# Substitutions in a minibinder against ribosomal protein uS7

A lone tryptophan, next to an arginine on a helix, marked this site on small ribosomal subunit protein uS7 from Synechococcus sp. The surface around it combined charged helices with neighboring strands, and the binder was a helical design of 67 residues.

Target sequence: MSRRNAAVKRPVLPDPQFNNRLATMLVARLMKHGKKSTAQRILSDAFSLIGERTGGDPIELFETAVKNATPLVEVRARRVGGATYQVPMEVRQERGTAMALRWLVSFSRARNGRSMAQKLAGELMDAANEAGSAVRKREETHKMAEANKAFAHYRY

Starting binder: GEFEEKARELFSQQQREQDELYQKAKEDEEDSGDDDDDEDLEEDFYDKFTDLGIKYYKKFEKLKEAQ

Predicted starting complex, target first:
């Protein structure tokens, strides 16, 4: 029985020359209902808008936005009976990148704008300038971890 | 004092909301039979737990400023 005819028709990342794993991860989080090609177009359109508005390289701006939104510390729950302690812990790089991408997408969706591409471009440009909602979320997460530094000895 | 009493009330409220969030996450995990759903549920829990922490951090900061 042949199951052929499913040749490589799947979309490939729009810019393989950048070898950009972050863009692949962002597309995965942009997807709704398995519509990868739609998510790829949203990102491509957002990059075009960034290029038009900044005159710079959208990929470099995007990487900067993710870096600026990536948390380095967070609190983790440690439960003891009826109490939950917030213990500061370093964030593993993979988790930190995932958190940044999740925040960039979710806060983009919450922005005002006609299209998702416009909203995403705005949030990315803000994050690259150390502003915007995703970066603010990172700052709040760090401040919360610092406020709980007294519990760091419960780390294990 | 009055500050310490208010701070303890906020802490207790935070603990109750965190417990509710934890119980809800356990119920959702028990209803799920799909491994992909379990991974999404775990990320959802940590996002909401972080949000609760930030919410109460802000409330404690306001309480300190009012002192």
């Amino acid at each position: 029985m042949s199951r052929r005819n499913a040749a490589v028709k799947r979309p490939v990342l729009p810019d393989p020359q950048f070898n950009n794993r972050l863009a692949t991860m962002l597309v995965a989080r942009l997807m709704k209902h398995g519509k990868k090609s739609t998510a790829q177009r949203i990102l491509s359109d957002a990059f075009s808008l960034i290029g038009e508005r900044t005159g710079g390289d959208p990929i470099e701006l995007f990487e900067t936005a993710v870096k600026n939104a990536t948390p380095l510390v967070e609190v983790r729950a440690r439960r003891v009976g009826g109490a939950t302690y917030q213990v500061p812990m370093e964030v593993r790089q993979e988790r930190g990148t995932a958190m940044a991408l999740r925040w960039l997408v979710s806060f983009s969706r919450a922005r005002n704008g006609r299209s998702m591409a416009q909203k995403l471009a705005g949030e990315l440009m803000d994050a690259a300038n150390e502003a915007g909602s995703a970066v603010r979320k990172r700052e709040e997460t760090h401040k919360m971890a610092e406020a709980n530094k007294a519990f760091a000895h419960y780390r294990y | 004092g009055e500050f310490e009493e208010k701070a303890r009330e906020l802490f207790s409220q935070q603990q109750r909301e965190q417990d509710e969030l934890y119980q809800k996450a356990k119920e959702d995990e028990e209803d799920s039979g799909d491994d992909d759903d379990d991974e999404d549920l775990e990320e959802d829990f940590y996002d909401k737990f972080t949000d609760l922490g930030i919410k109460y951090y802000k409330k404690f900061e306001k309480l300190k400023e009012a002192q």

Every structure and binding outcome here came from computation, and none from measurement. Each mutant was compared with its parent, the best design up to that point.

## Serine in place of Phe49

Serine in place of the binder's Phe49 reduced predicted binding. Neither design could be placed reliably on the target, so contacts offered no explanation, though losing a large hydrophobic side chain from helix 2 was a plausible cause.

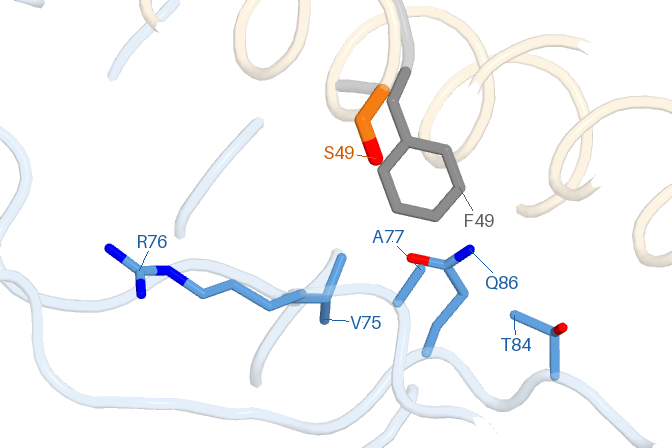
Serine (orange) in place of Phe49 (gray), with target Val75, Arg76, Ala77, Thr84 and Gln86 in blue. In every panel, a dashed line is a polar contact in that particular model; the text follows the consensus of the predictions, so the two can differ.

## Phenylalanine in place of Tyr57

With phenylalanine in place of Tyr57, predicted binding was essentially unchanged. Helix 2 kept its ring and lost a hydroxyl, and the binder's placement remained uncertain.

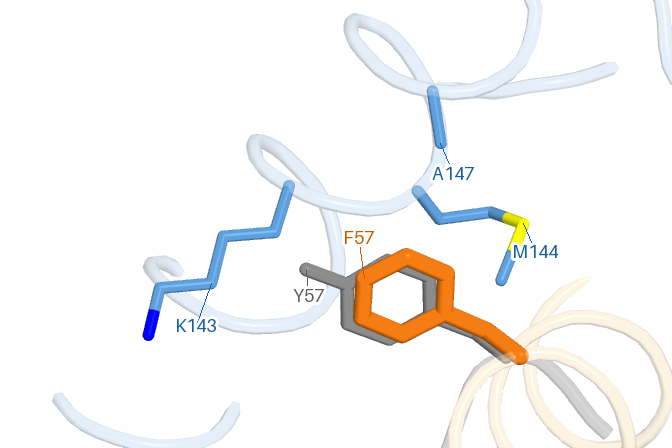
Phenylalanine in place of Tyr57, with target Lys143, Met144 and Ala147.

## Histidine in place of Lys58

Histidine in place of Lys58 left computed binding about level. Trading a positive charge on helix 2 for a mostly neutral ring produced no trustworthy complex to interpret.

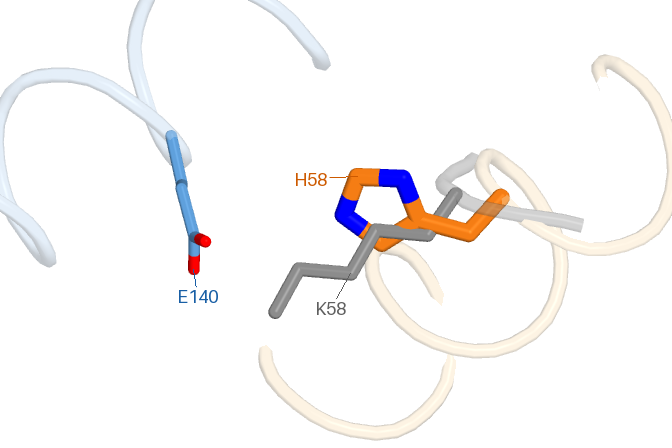
Histidine in place of Lys58, with target Glu140.

## Tyrosine in place of Asp19

Tyrosine in place of Asp19 performed much like the parent in silico. A small acid on helix 1 became a bulky aromatic, but the binding mode was unresolved with either.

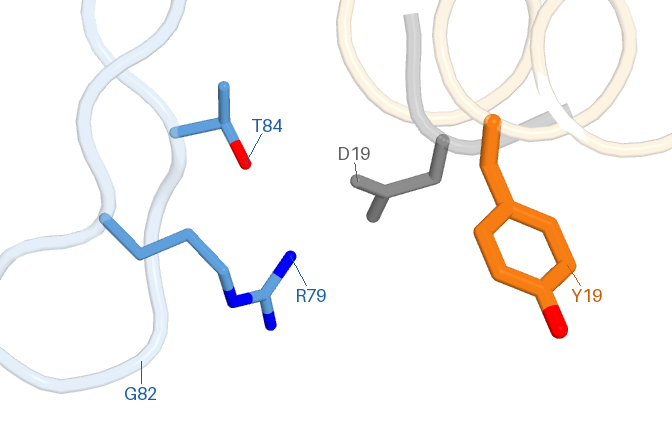
Tyrosine in place of Asp19, with target Arg79, Gly82 and Thr84.

## Isoleucine in place of Phe49

Computed binding went down with isoleucine in place of Phe49. There were still no dependable contacts, but the decline with both serine and isoleucine suggested that this position needed more than hydrophobicity.

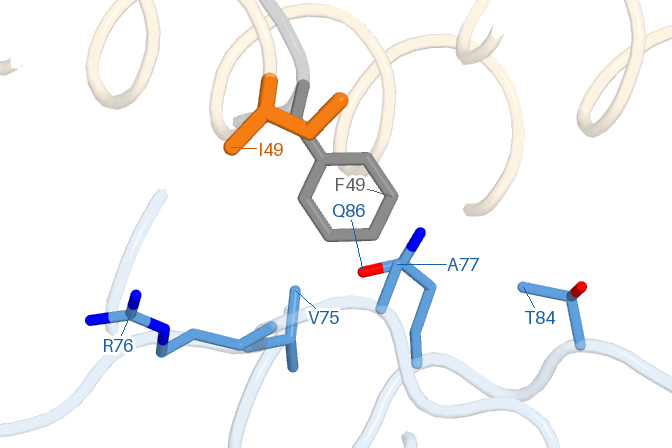
Isoleucine in place of Phe49, with target Val75, Arg76, Ala77, Thr84 and Gln86.

## Isoleucine in place of Glu29

Isoleucine in place of Glu29 improved predicted binding and was carried forward. Unlike its parent, this mutant settled into a credible complex. Ile29, on helix 1, lay against target Met1 and made a backbone hydrogen bond to target Arg3. A nonpolar side chain probably suited the methionine better than a carboxylate did.

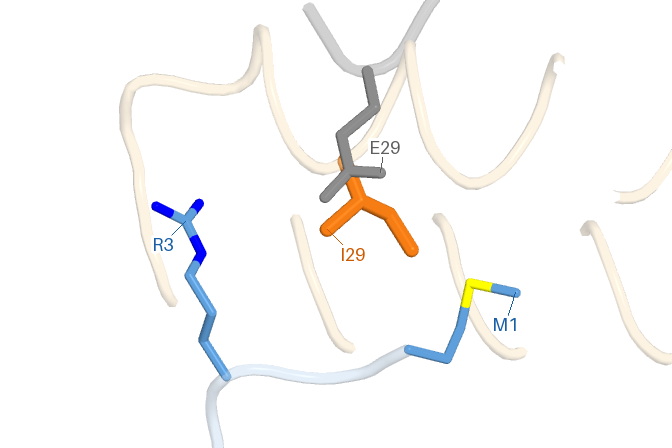
Isoleucine in place of Glu29, with target Met1 and Arg3.

## Glutamate in place of Asp47

Glutamate in place of Asp47 was predicted to stabilize the complex greatly, and this mutant became the parent. On helix 2, the aspartate had formed salt bridges with target Arg95 and Arg102. Glutamate gave those up and, while still resting against Arg102, hydrogen bonded to target Trp103 and paired with target Lys137.

The extra methylene apparently brought the same charge within reach of better partners. Elsewhere, binder Phe49 gained a backbone hydrogen bond to target Gln86.

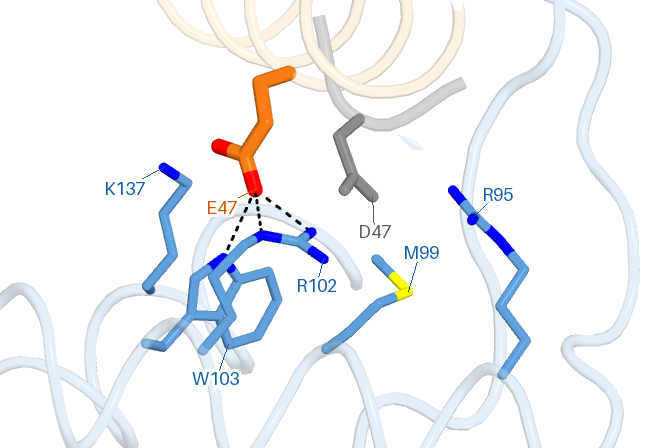
Glutamate in place of Asp47, with target Arg95, Arg102, Trp103 and Lys137.

## Methionine in place of Tyr56

Predicted binding fell sharply with methionine in place of Tyr56. Neither side chain touched the target consistently, yet binder Glu47 lost its links to target Trp103 and Lys137, and binder Gln18 stopped packing against target Gln86. The tyrosine may have supported the interface indirectly, by keeping the binder's helices in register.

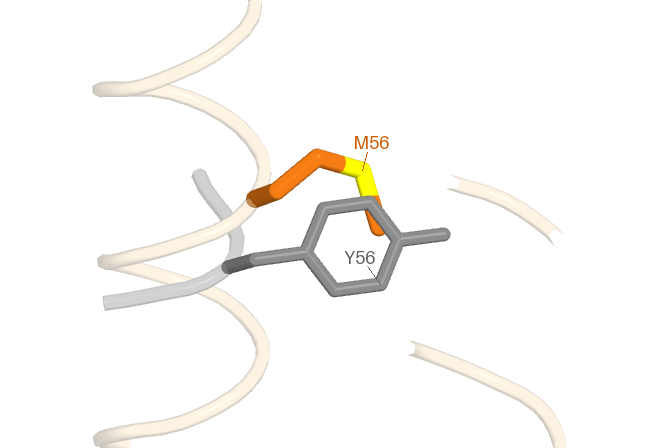
Methionine in place of Tyr56, with no target residue near enough to show.

## Tryptophan in place of Tyr22

Tryptophan in place of Tyr22 underperformed the parent in silico. From helix 1, tyrosine had covered target Ala77, Arg79 and Thr84, whereas tryptophan missed Thr84. Binder Gln15 gained contact with target Ala83, while binder Gln18 lost its packing against target Gln86. The larger ring seemed to fit the strands less well.

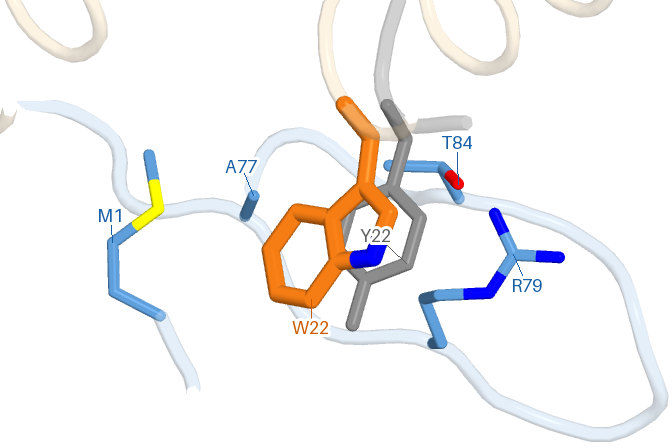
Tryptophan in place of Tyr22, with target Met1, Ala77, Arg79 and Thr84.

## Leucine in place of Phe49

Leucine in place of Phe49 was predicted to destabilize the complex severely. The parent's ring had nestled among target Val75, Arg76, Ala77, Thr84 and Gln86, and with leucine the binder no longer docked convincingly. Together with serine and isoleucine, this pointed to a need for a broad, flat aromatic face against the strands.

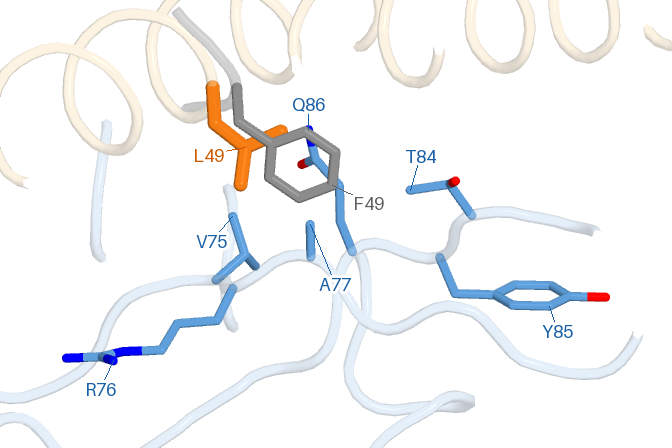
Leucine in place of Phe49, with target Val75 to Ala77 and Thr84 to Gln86.

## Glutamate in place of Asp19

Glutamate in place of Asp19 lowered computed binding. The salt bridge to target Arg79 survived, but hydrogen bonds to the backbone and side chain of target Thr84 disappeared. Binder Gln15 again picked up target Ala83 as binder Gln18 lost packing against target Gln86.

The shorter acid probably sat at the distance needed to serve both partners. Tyrosine had been neutral here, but in a parent with no defined interface to disturb.

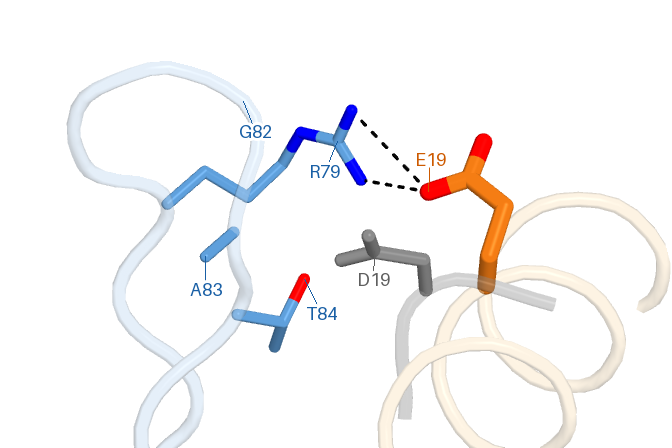
Glutamate in place of Asp19, with target Arg79, Gly82, Ala83 and Thr84.

## Asparagine in place of Gln18

Asparagine in place of Gln18 outperformed the parent in silico and was kept. The shorter amide on helix 1 still packed against target Thr84 and hydrogen bonded to its backbone. It also held its hydrogen bond to target Gln86, though it no longer packed there.

Binder Gln14 gained a hydrogen bond to Gln86, and binder Phe49 added contact with target Tyr85. Shortening the side chain may have let these neighbors settle closer to the strand.

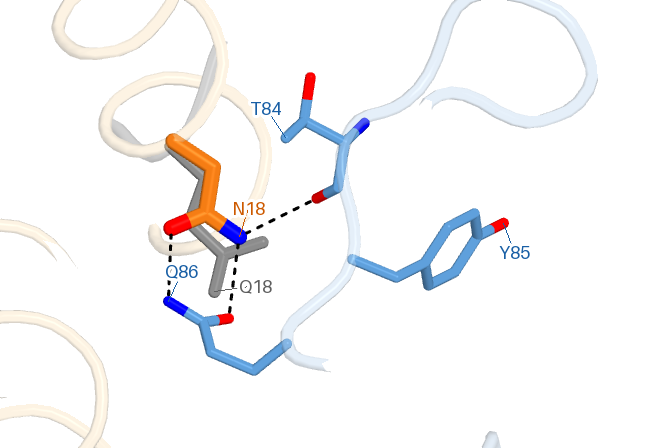
Asparagine in place of Gln18, with target Thr84, Tyr85 and Gln86.

## Leucine in place of Gly53

With leucine in place of Gly53, computed binding dropped steeply. The glycine on helix 2 had only grazed target Gln86 and Met144. Leucine pressed against both, as well as target Val75, and the binder shifted.

Binder Glu47 gained a salt bridge to target Arg102, but binder Phe11 left target Phe151, and binder Gln14 and Asn18 lost their respective hydrogen bonds to target Gln86 and the Thr84 backbone. The added bulk likely acted as a wedge.

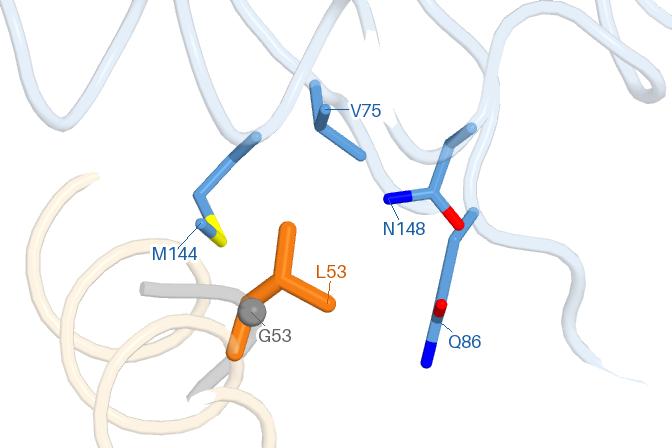
Leucine in place of Gly53, with target Val75, Gln86, Met144 and Asn148.

## Glutamate in place of Asn18

Glutamate in place of Asn18 greatly reduced predicted binding. It engaged target Gln86 but let go of target Thr84. Binder Gln14 lost its bond to Gln86 and binder Tyr22 came off target Ala77 and Thr84, although binder Glu47 gained a salt bridge to target Arg102.

Glutamine, of similar length, had bonded to the Thr84 backbone, so length alone seemed an unlikely cause. Both amides could donate a hydrogen bond, which a carboxylate could not.

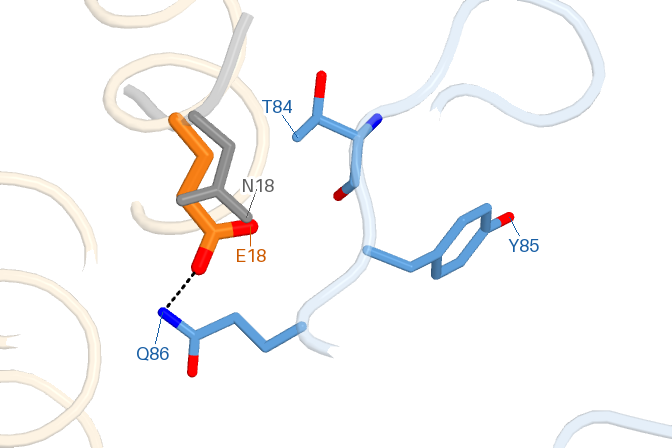
Glutamate in place of Asn18, with target Thr84, Tyr85 and Gln86.

## Phenylalanine in place of Tyr57, revisited

Phenylalanine in place of Tyr57 again made little difference to predicted binding, now in a well-defined complex. Either ring lay against target Lys143, Met144 and Ala147, suggesting that the hydroxyl was dispensable. Contacts gained by binder Tyr22 and Ile29 with target Met1, and a hydrogen bond from binder Glu42 to target Ser2, brought no clear benefit. Tyrosine stayed.

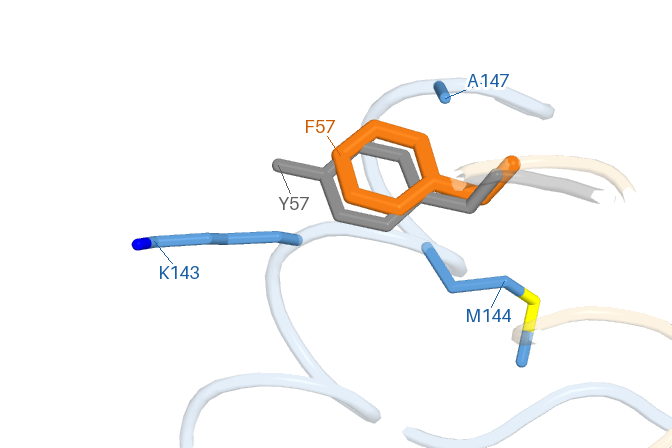
Phenylalanine in place of Tyr57, with target Lys143, Met144 and Ala147.

## Glutamine in place of Glu43

Computed binding held roughly steady with glutamine in place of Glu43, and the parent was retained. On helix 2, glutamate had made salt bridges to target Arg95 and Arg102, plus a backbone hydrogen bond to the latter. Glutamine kept only the packing against Arg102. Those charge pairs perhaps did little more than repay the cost of shedding water.

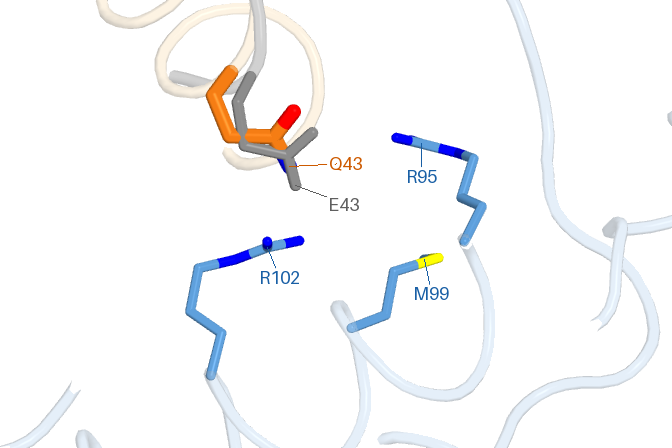
Glutamine in place of Glu43, with target Arg95, Met99 and Arg102.

## The resulting design and what the predictions favored

The best design carried asparagine in place of Gln18, isoleucine in place of Glu29 and glutamate in place of Asp47. It far outperformed the start in silico and had a confidently modelled interface, although Ile29 was no longer among its steady contacts.

Final binder: GEFEEKARELFSQQQRENDELYQKAKEDIEDSGDDDDDEDLEEDFYEKFTDLGIKYYKKFEKLKEAQ

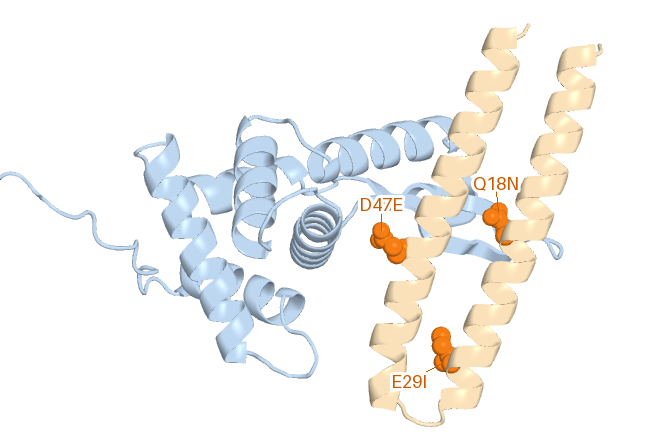
The final complex, with the target pale blue, the binder pale orange and the substituted side chains as orange spheres.

Against the target's strands, the predictions favored aromatics of a particular size, above all the binder's Phe49, along with Tyr22. Binder Phe11 added packing against target Tyr85 and Phe151. Short polar side chains did best beside target Thr84: an amide at binder position 18 and aspartate at 19.

Against the target's helices, they favored an acid at binder position 47 long enough to reach target Trp103 and Lys137, and accepted either tested ring at 57. Binder Ile54 supplied nonpolar contact with target Met144, while binder Asp51 and Lys58 paired with target Lys137 and Glu140, respectively. The charge at binder position 43 appeared optional.

On the binder, the predictions argued against nonaromatic residues at 49, a bulky replacement for Gly53, a larger ring at 22, and glutamate at 18 or 19. They also favored keeping Tyr56, even though it made no lasting contact with the target.